# Fitting an antibody to a surface of mixed charge

How does one antibody cover glutamates on a helix, a cluster of arginines and lysines, and the prolines and aromatic rings between them? That was the problem posed by this site on a conjugal transfer protein from an Anaerolineae bacterium.

The target: MYSTKCSSCSQPITLKTEEIREAVAEAEAQNFTHYQMPCPKCRRPVKIPVKLLKLKLPRQTSEPASEPGSESK

The starting antibody Fv: VH: QVQLVQSGAEVVKPGASVKVSCKASGYTSTLYVIHWVRQAPGQGLEWIGSIDVKYSNTNYAQKFQGRATLTVDTSISTAYMELSRLRSDDTAVYYCTRSDSPTGNEMAVWGKGTTVTVSS VL: DIVMTQTPLSLSVTPGQPASISCKSSQSLLDSDGDNYLSWYLQKPGQSPQSLIYKASNRASGVPDRFSGSGSGTDFTLKISRVEAEDVGVYYCGQDFSVTYTFGSGTKVEIK

Computed backbone of the complex, before any changes:
């Protein structure tokens, strides 16, 4: 779970693990360093660093070779 | 790629209601916003309102407050716009459009439109 | 609501020549994040609108680089460096800064 607040109105914003996975996949598909979403209360942009989202995902299990991570679609 | 598939054309009488559907096909998530925009014949674009799929928050243009109702059914990836107390000047093509949250492009993907004709 | 004023209302362009469309807002569209929340759309004849530019200057996916957006605050410009026949249609600006979204009246672009 990732939690933050809107910088404009302090609205709490929470992403569950599946939402984090989707956000990282979408941002990485377009090579963005930040995921952007509108605040649910004031609609101002909320920008979340992809690196912070990735820290909340499960780590890759040990692998025998160069297998890719789980965040790609 | 996401595609937005809208319900078919409607012919309705003044005073009635209409409900237009917008189904997202392909990859989808709950982290987006659906907007509804209409275009009367020979006229420009007019925003009706929006619904945030994750939080179910709605916003309406003042003109449509109390007449338009936006809903979503996430189990079938479908958004709905209902417009009540129809009158002849509600005749228009009604579009749904979807945000692309990673970029901040709020109206990135557009449906093909649903023609609603209000005829007495 | 934020009022969006587009000029000109129509534009007749010789193929291969540049075109420029102005959009002015009644309030600043510049957010504290440093981005301007102004978008441009093209509606080709018989089609639904399509995204061209978002956040004032970012081209939407698949949009040719002859389209560019510029401006900040209340004054914005869409430029087409060399107009092609496929660029015919009505161009709209729209603000996605407010909770209530609004569009300009449109600019019809024709080839002469």
């Amino acid at each position: 779970m990732y939690s933050t607040k809107c910088s404009s109105c302090s609205q709490p914003i929470t992403l569950k693990t599946e939402e984090i996975r989707e956000a990282v996949a979408e941002a990485e598909a377009q090579n963005f360093t930040h995921y952007q979403m509108p605040c649910p209360k004031c609609r101002r942009p909320v920008k979340i660093p992809v690196k912070l989202l990735k820290l909340k995902l499960p780590r890759q299990t040990s692998e025998p070779a160069s297998e890719p991570g789980s965040e790609s679609k | 790629q996401v595609q937005l598939v809208q319900s078919g054309a409607e012919v309705v009488k003044p005073g009635a209601s209409v409900k237009v559907s917008c189904k997202a096909s392909g990859y989808t998530s709950t982290l987006y916003v659906i907007h509804w925009v209409r275009q009367a014949p020979g006229q420009g674009l007019e925003w009706i309102g929006s619904i945030d799929v994750k939080y179910s928050n709605t916003n309406y243009a003042q003109k449509f407050q109390g007449r338009a109702t936006l809903t979503v059914d996430t189990s079938i990836s479908t958004a709905y716009m209902e417009l009540s107390r129809l009158r002849s000047d509600d005749t228009a093509v009604y579009y749904c459009t979807r945000s692309d949250s990673p970029t901040g492009n709020e109206m990135a993907v557009w449906g093909k439109g649903t023609t609603v004709t209000v005829s007495s | 609501d934020i009022v969006m004023t587009q000029t000109p209302l129509s534009l007749s362009v010789t193929p291969g020549q540049p075109a420029s469309i102005s959009c002015k807002s009644s309030q600043s569209l510049l957010d504290s994040d440093g981005d301007n929340y102004l978008s441009w759309y093209l509606q080709k004849p018989g089609q639904s609108p399509q995204s061209l530019i978002y956040k004032a200057s970012n081209r939407a996916s698949g949009v040719p680089d002859r389209f560019s957006g510029s401006g900040s605050g209340t004054d914005f410009t869409l430029k087409i460096s060399r107009v092609e026949a496929e660029d015919v249609g009505v161009y709209y600006c729209g603000q996605d800064f407010s909770v209530t979204y609004t569009f300009g009246s449109g600019t019809k672009v024709e080839i002469k």

All structures and binding changes were computed, not measured. Residues are numbered sequentially along each chain, and each candidate was built on and compared with the best design so far, the template.

## 1. Heavy-chain Ser99 and Asp100

Heavy-chain Ser99 and Asp100 both went to Thr. The serine had no stable contact, and the aspartate lay near target Glu26. The modelled interaction got much stronger, and this became the template. Thr99 packed against target Pro38, Thr100 held no contact, and heavy-chain Tyr32 gained a hydrogen bond to target Glu26. Relieved repulsion and added packing may both have helped.

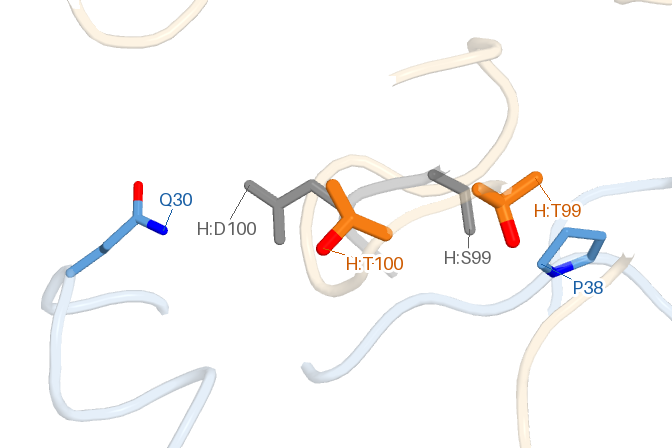
Heavy-chain Asp100 to Thr and Ser99 to Thr, old side chains gray and new orange, with target Gln30 and Pro38 in blue. Throughout, dashed lines are the polar contacts of just the one model drawn; some don't hold up in repeat predictions, and the text doesn't count them.

## 2. Heavy-chain Asn57 and Ser101

Heavy-chain Asn57, against target Pro40, went to Met, and heavy-chain Ser101, hydrogen-bonded to target Tyr35 and Gln36, went to Pro. A predicted gain carried both forward. Met57 reached across target Gln11, Pro40 and Lys41, while Pro101 gave up the hydrogen bonds but stayed against Tyr35. Broader packing or a stiffer loop probably compensated.

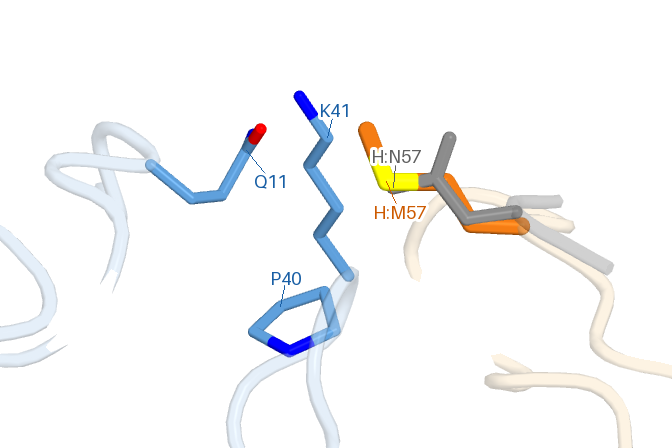
Heavy-chain Asn57 to Met, with target Gln11, Pro40 and Lys41.

## 3. Heavy-chain Thr58 and Pro102

Heavy-chain Thr58, grazing target Arg43, went to Trp. Heavy-chain Pro102, nestled among target Glu26, Ala27, Phe32 and Tyr35, went to Ile. The candidate was inferior by the score. Trp58 added no packing, and Ile102 lost Tyr35 and a backbone hydrogen bond with target Gln36, suggesting that proline's shape mattered.

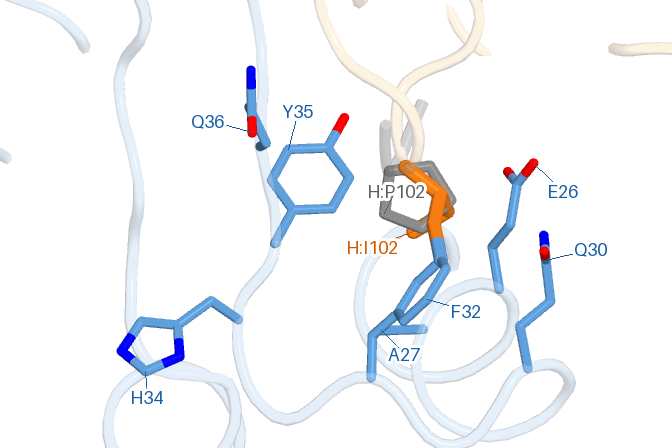
Heavy-chain Pro102 to Ile, with target Glu26, Phe32, Tyr35 and Gln36.

## 4. Heavy-chain Tyr27, light-chain Asp33

Heavy-chain Tyr27, then without a lasting contact, went to Gly, and light-chain Asp33, salt-bridged to target Lys47, went to Phe. The predicted loss was large. The complex could not be placed reliably, so blaming the missing charge remains a guess.

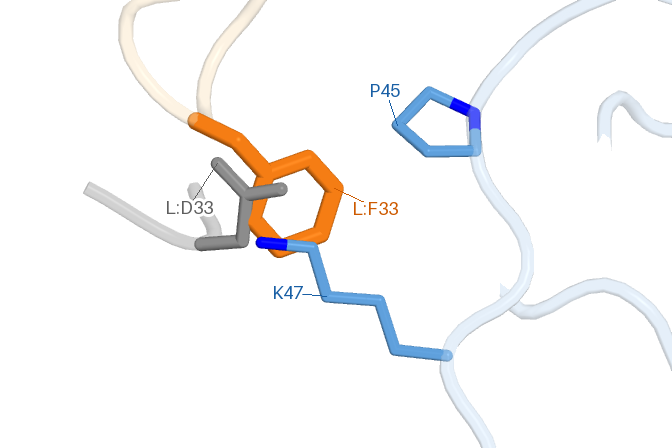
Light-chain Asp33 to Phe, with target Pro45 and Lys47.

## 5. Heavy-chain Tyr27, light-chain Tyr37

The same heavy-chain Tyr27 went to Arg, while light-chain Tyr37, hydrogen-bonded to target Gln36, went to Phe. This was expected to be a much weaker binder. Arg27 only brushed target Glu26. Phe37 kept the ring's packing but lacked the hydroxyl for the hydrogen bond, plausibly part of the cost.

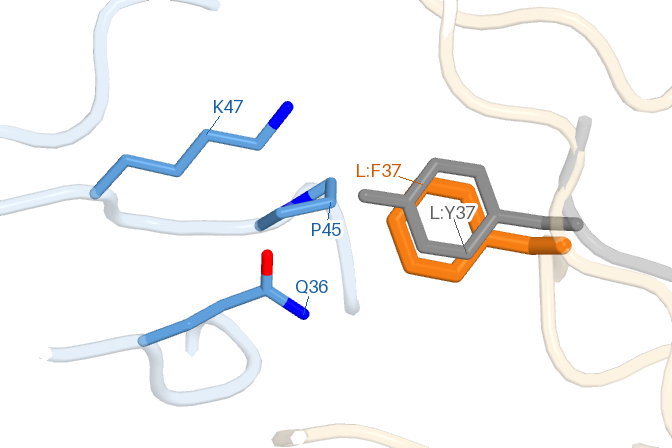
Light-chain Tyr37 to Phe, with target Gln36, Pro45 and Lys47.

## 6. Heavy-chain Ser29, Pro102 and Gly104, light-chain Tyr54

Heavy-chain Ser29, against target Glu22, and Pro102, beside the target's aromatic rings, both went to Tyr. Heavy-chain Gly104 went to Ala and light-chain Tyr54 to His; they had skimmed target Gln36 and Phe32, respectively. The modelled interaction got much weaker. Ala104 met Gln36, but Tyr102 lost the backbone hydrogen bond to it, and Tyr29 and His54 held no contact. Added bulk may have displaced the loops.

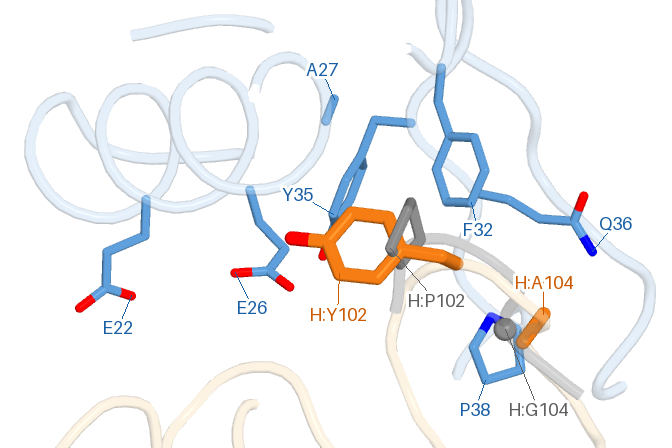
Heavy-chain Pro102 to Tyr and Gly104 to Ala, with target Phe32, Tyr35 and Gln36.

## 7. Heavy-chain Val33 and Tyr55

Heavy-chain Val33, against target Pro38 and Arg43, went to Arg. Heavy-chain Tyr55, which touched target Pro40 and hydrogen-bonded to the Thr14 backbone, went to Phe. The pair was far inferior by the score and gave no dependable structure. An arginine facing Arg43 and a missing hydroxyl were both possible causes.

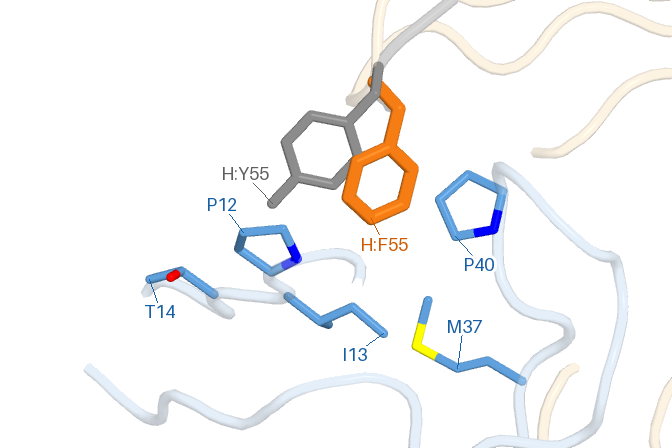
Heavy-chain Tyr55 to Phe, with target Thr14 and Pro40.

## 8. Heavy-chain Leu31, light-chain Lys55

Heavy-chain Leu31, resting on target Leu15, Glu19 and Tyr35, went to Lys. Light-chain Lys55, hydrogen-bonded to target Gln36 near Lys47, went to Trp. A large predicted loss followed. Lys31 formed a salt bridge with target Glu22 but left Leu15 and Glu19, and Trp55 traded its hydrogen bond for packing. The new contacts apparently could not replace the old.

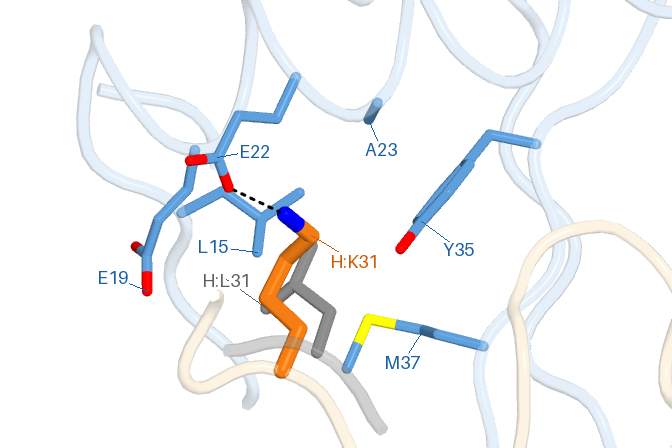
Heavy-chain Leu31 to Lys, with target Leu15, Glu19, Glu22 and Tyr35.

## 9. Heavy-chain Thr30, light-chain Val99

Heavy-chain Thr30, hydrogen-bonded to target Glu19, went to Arg, and light-chain Val99, against target Cys42, went to Tyr. The modelled interaction weakened sharply. Arg30 paired with target Glu22 and Tyr99 added target Arg43, but heavy-chain Leu31 lost its packing. Again, a salt bridge may have come at the expense of a nonpolar fit.

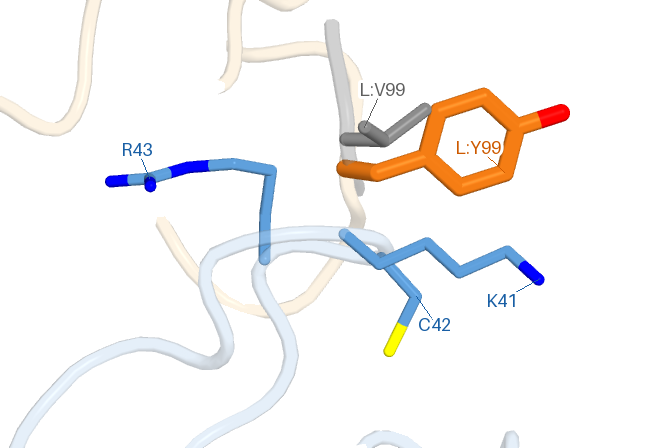
Light-chain Val99 to Tyr, with target Lys41, Cys42 and Arg43.

## 10. Heavy-chain Lys54, light-chain Asp31

Heavy-chain Lys54 went to Met and light-chain Asp31 to Tyr. They had formed salt bridges with target Glu19 and Arg44, respectively. The result was expected to be a weaker binder. Met54 made only glancing contacts, while Tyr31 lay against target Arg44 and Pro45. Neutral packing seemed a poor substitute for paired charges.

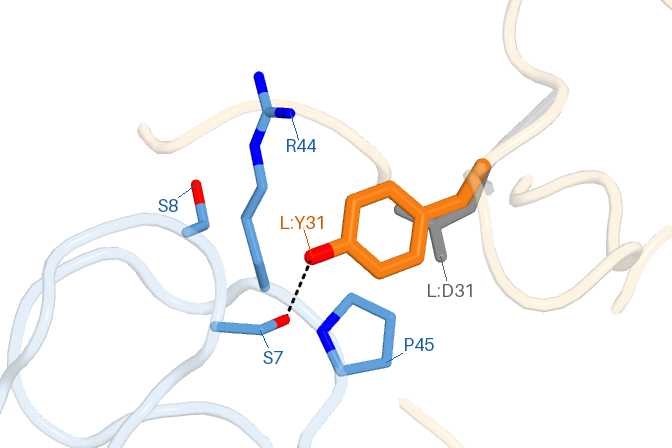
Light-chain Asp31 to Tyr, with target Arg44 and Pro45.

## 11. Light-chain Asp33, Asp35, Tyr37 and Val99

The light-chain mutations were Asp33 to Glu, Asp35 to Leu, Tyr37 to Trp and Val99 to His. The aspartates had paired with target Lys47, the tyrosine had bonded to target Gln36, and the valine had touched target Cys42. By the score, this candidate was inferior. New backbone hydrogen bonds reached target Arg43 and Arg44, but the Lys47 bridges and the tyrosine's bond vanished, probably outweighing them.

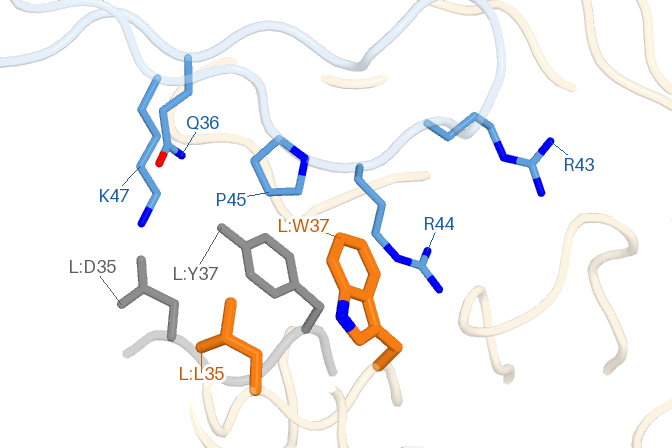
Light-chain Tyr37 to Trp and Asp35 to Leu, with target Gln36, Arg44, Pro45 and Lys47.

## 12. Heavy-chain Asp52 and Met57

Heavy-chain Asp52 went to Phe and Met57 to Asp; both had touched target Pro40. Predicted binding was essentially unchanged, and the template stayed. Phe52 added target Met37 and Cys39, while Asp57 exchanged target Gln11 and Lys41 for a salt bridge to Arg43. Gains and losses may have cancelled.

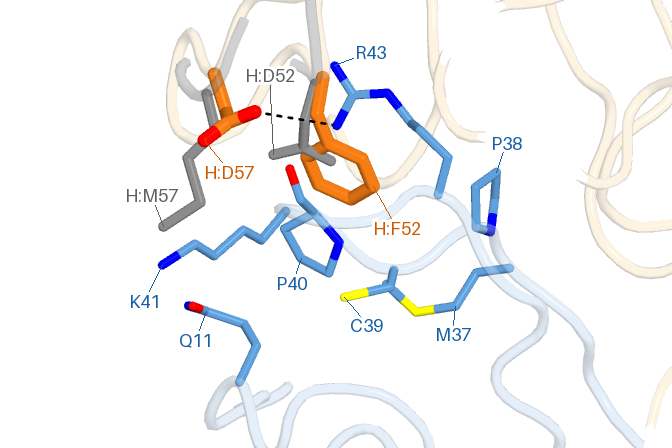
Heavy-chain Met57 to Asp and Asp52 to Phe, with target Met37, Pro40 and Arg43.

## 13. Heavy-chain Ile51 and Thr99

Heavy-chain Ile51, at the edge of target Arg43, went to Val, and heavy-chain Thr99, against target Pro38, went to Ile. This brought a predicted loss. The contacts stayed the same and did not explain it.

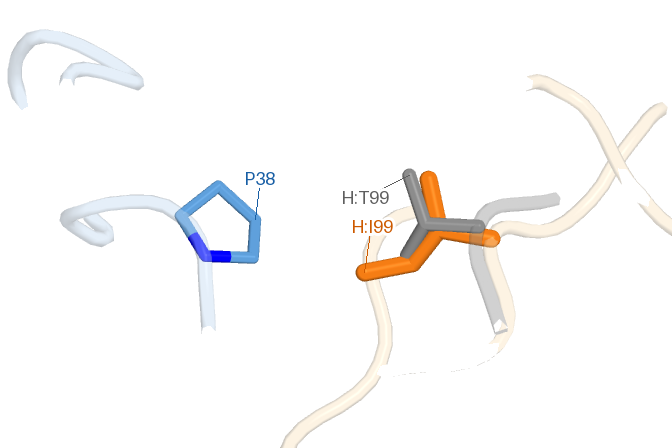
Heavy-chain Thr99 to Ile, with target Pro38.

## 14. Heavy-chain Thr58, light-chain Asp96, Val99 and Tyr101

Heavy-chain Thr58, grazing target Arg43, went to Pro. Light-chain Val99, against target Cys42, went to Gly, and light-chain Asp96 and Tyr101, neither in stable contact, went to Ala. The modelled interaction got stronger, making this the template. The new residues touched the target faintly at most, though heavy-chain Pro101 gained target Met37. The contacts explained little; perhaps smaller side chains let the loops settle.

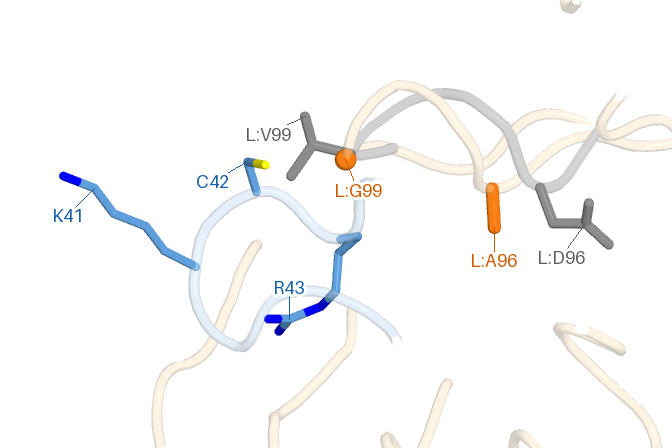
Light-chain Val99 to Gly and Asp96 to Ala, with target Lys41, Cys42 and Arg43.

## 15. Heavy-chain Thr30 and Asn59

Heavy-chain Thr30 went to Ala and Asn59 to Ile. They had hydrogen-bonded to target Glu19 and the Lys41 backbone, respectively. The candidate was about level by the score and was not kept. Both bonds disappeared, but Ile59 leaned on target Cys42 and Arg43, possibly making up the difference.

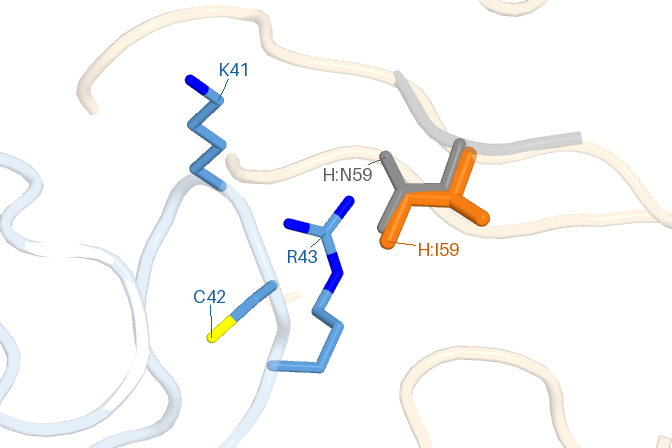
Heavy-chain Asn59 to Ile, with target Lys41, Cys42 and Arg43.

## 16. Heavy-chain Pro58, light-chain Asp33

Heavy-chain Pro58, just reaching target Arg43, and light-chain Asp33, paired with target Lys47, both went to Glu. The modelled interaction got weaker. Glu58 held no contact, whereas Glu33 kept the bridge and added a hydrogen bond to target Ser7. However, the antibody shifted, and the loss of some heavy-chain contacts with target Glu19 and Arg43 may have cost more than the new ones supplied.

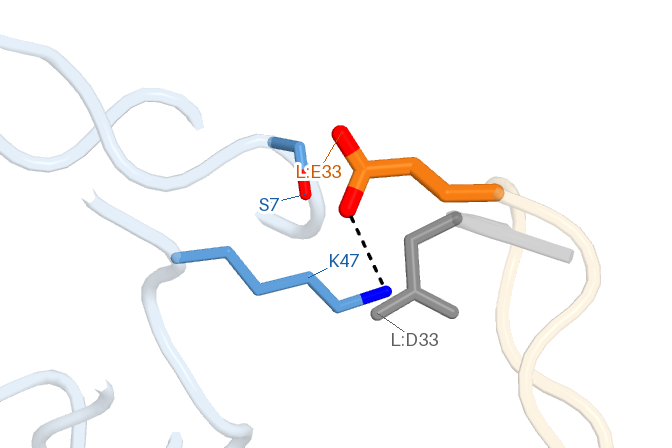
Light-chain Asp33 to Glu, with target Ser7 and Lys47 and the old binder overlaid on the new pose.

## What this target wants

Candidate 14 was the best overall, carrying its own mutations and those of candidates 1 and 2. It had a confidently modelled interface and was expected to be a much stronger binder than the start.

Its sequence: VH: QVQLVQSGAEVVKPGASVKVSCKASGYTSTLYVIHWVRQAPGQGLEWIGSIDVKYSMPNYAQKFQGRATLTVDTSISTAYMELSRLRSDDTAVYYCTRTTPPTGNEMAVWGKGTTVTVSS VL: DIVMTQTPLSLSVTPGQPASISCKSSQSLLDSDGDNYLSWYLQKPGQSPQSLIYKASNRASGVPDRFSGSGSGTDFTLKISRVEAEDVGVYYCGQAFSGTATFGSGTKVEIK

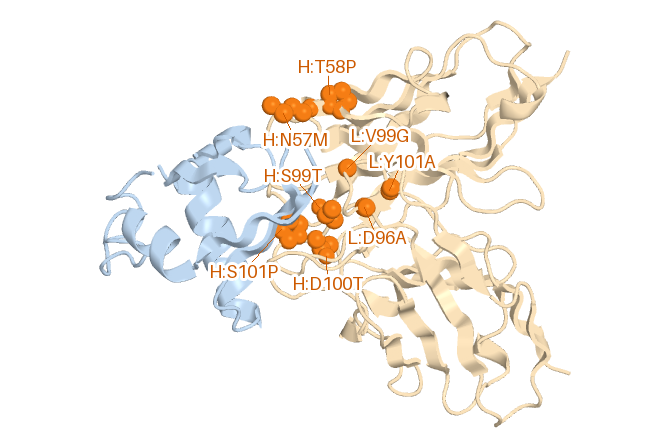
The final complex, target pale blue and binder pale orange, with side chains that differ from the start as orange spheres.

The predictions favored matched charges around a closely packed centre. That meant light-chain Asp31, Asp33 and Asp35 facing target Arg44 and Lys47, heavy-chain Lys54 facing target Glu19, and a neutral residue at heavy-chain position 100. Hydrogen bonds ran from light-chain Tyr37 and Lys55 to target Gln36, and from heavy-chain Tyr55 to the target's Thr14 backbone.

For packing, they favored heavy-chain Leu31, Pro101 and Pro102 around target Tyr35, and heavy-chain Val33, Thr99 and Met57 along target Pro38 and Pro40. Small residues suited light-chain positions 96, 99 and 101, alongside heavy-chain Pro58.

They disfavored removing those salt bridges, enlarging heavy-chain Pro102, and reaching for target Glu22 at the expense of existing packing. Because mutations always came in groups, each single-position preference remains an inference.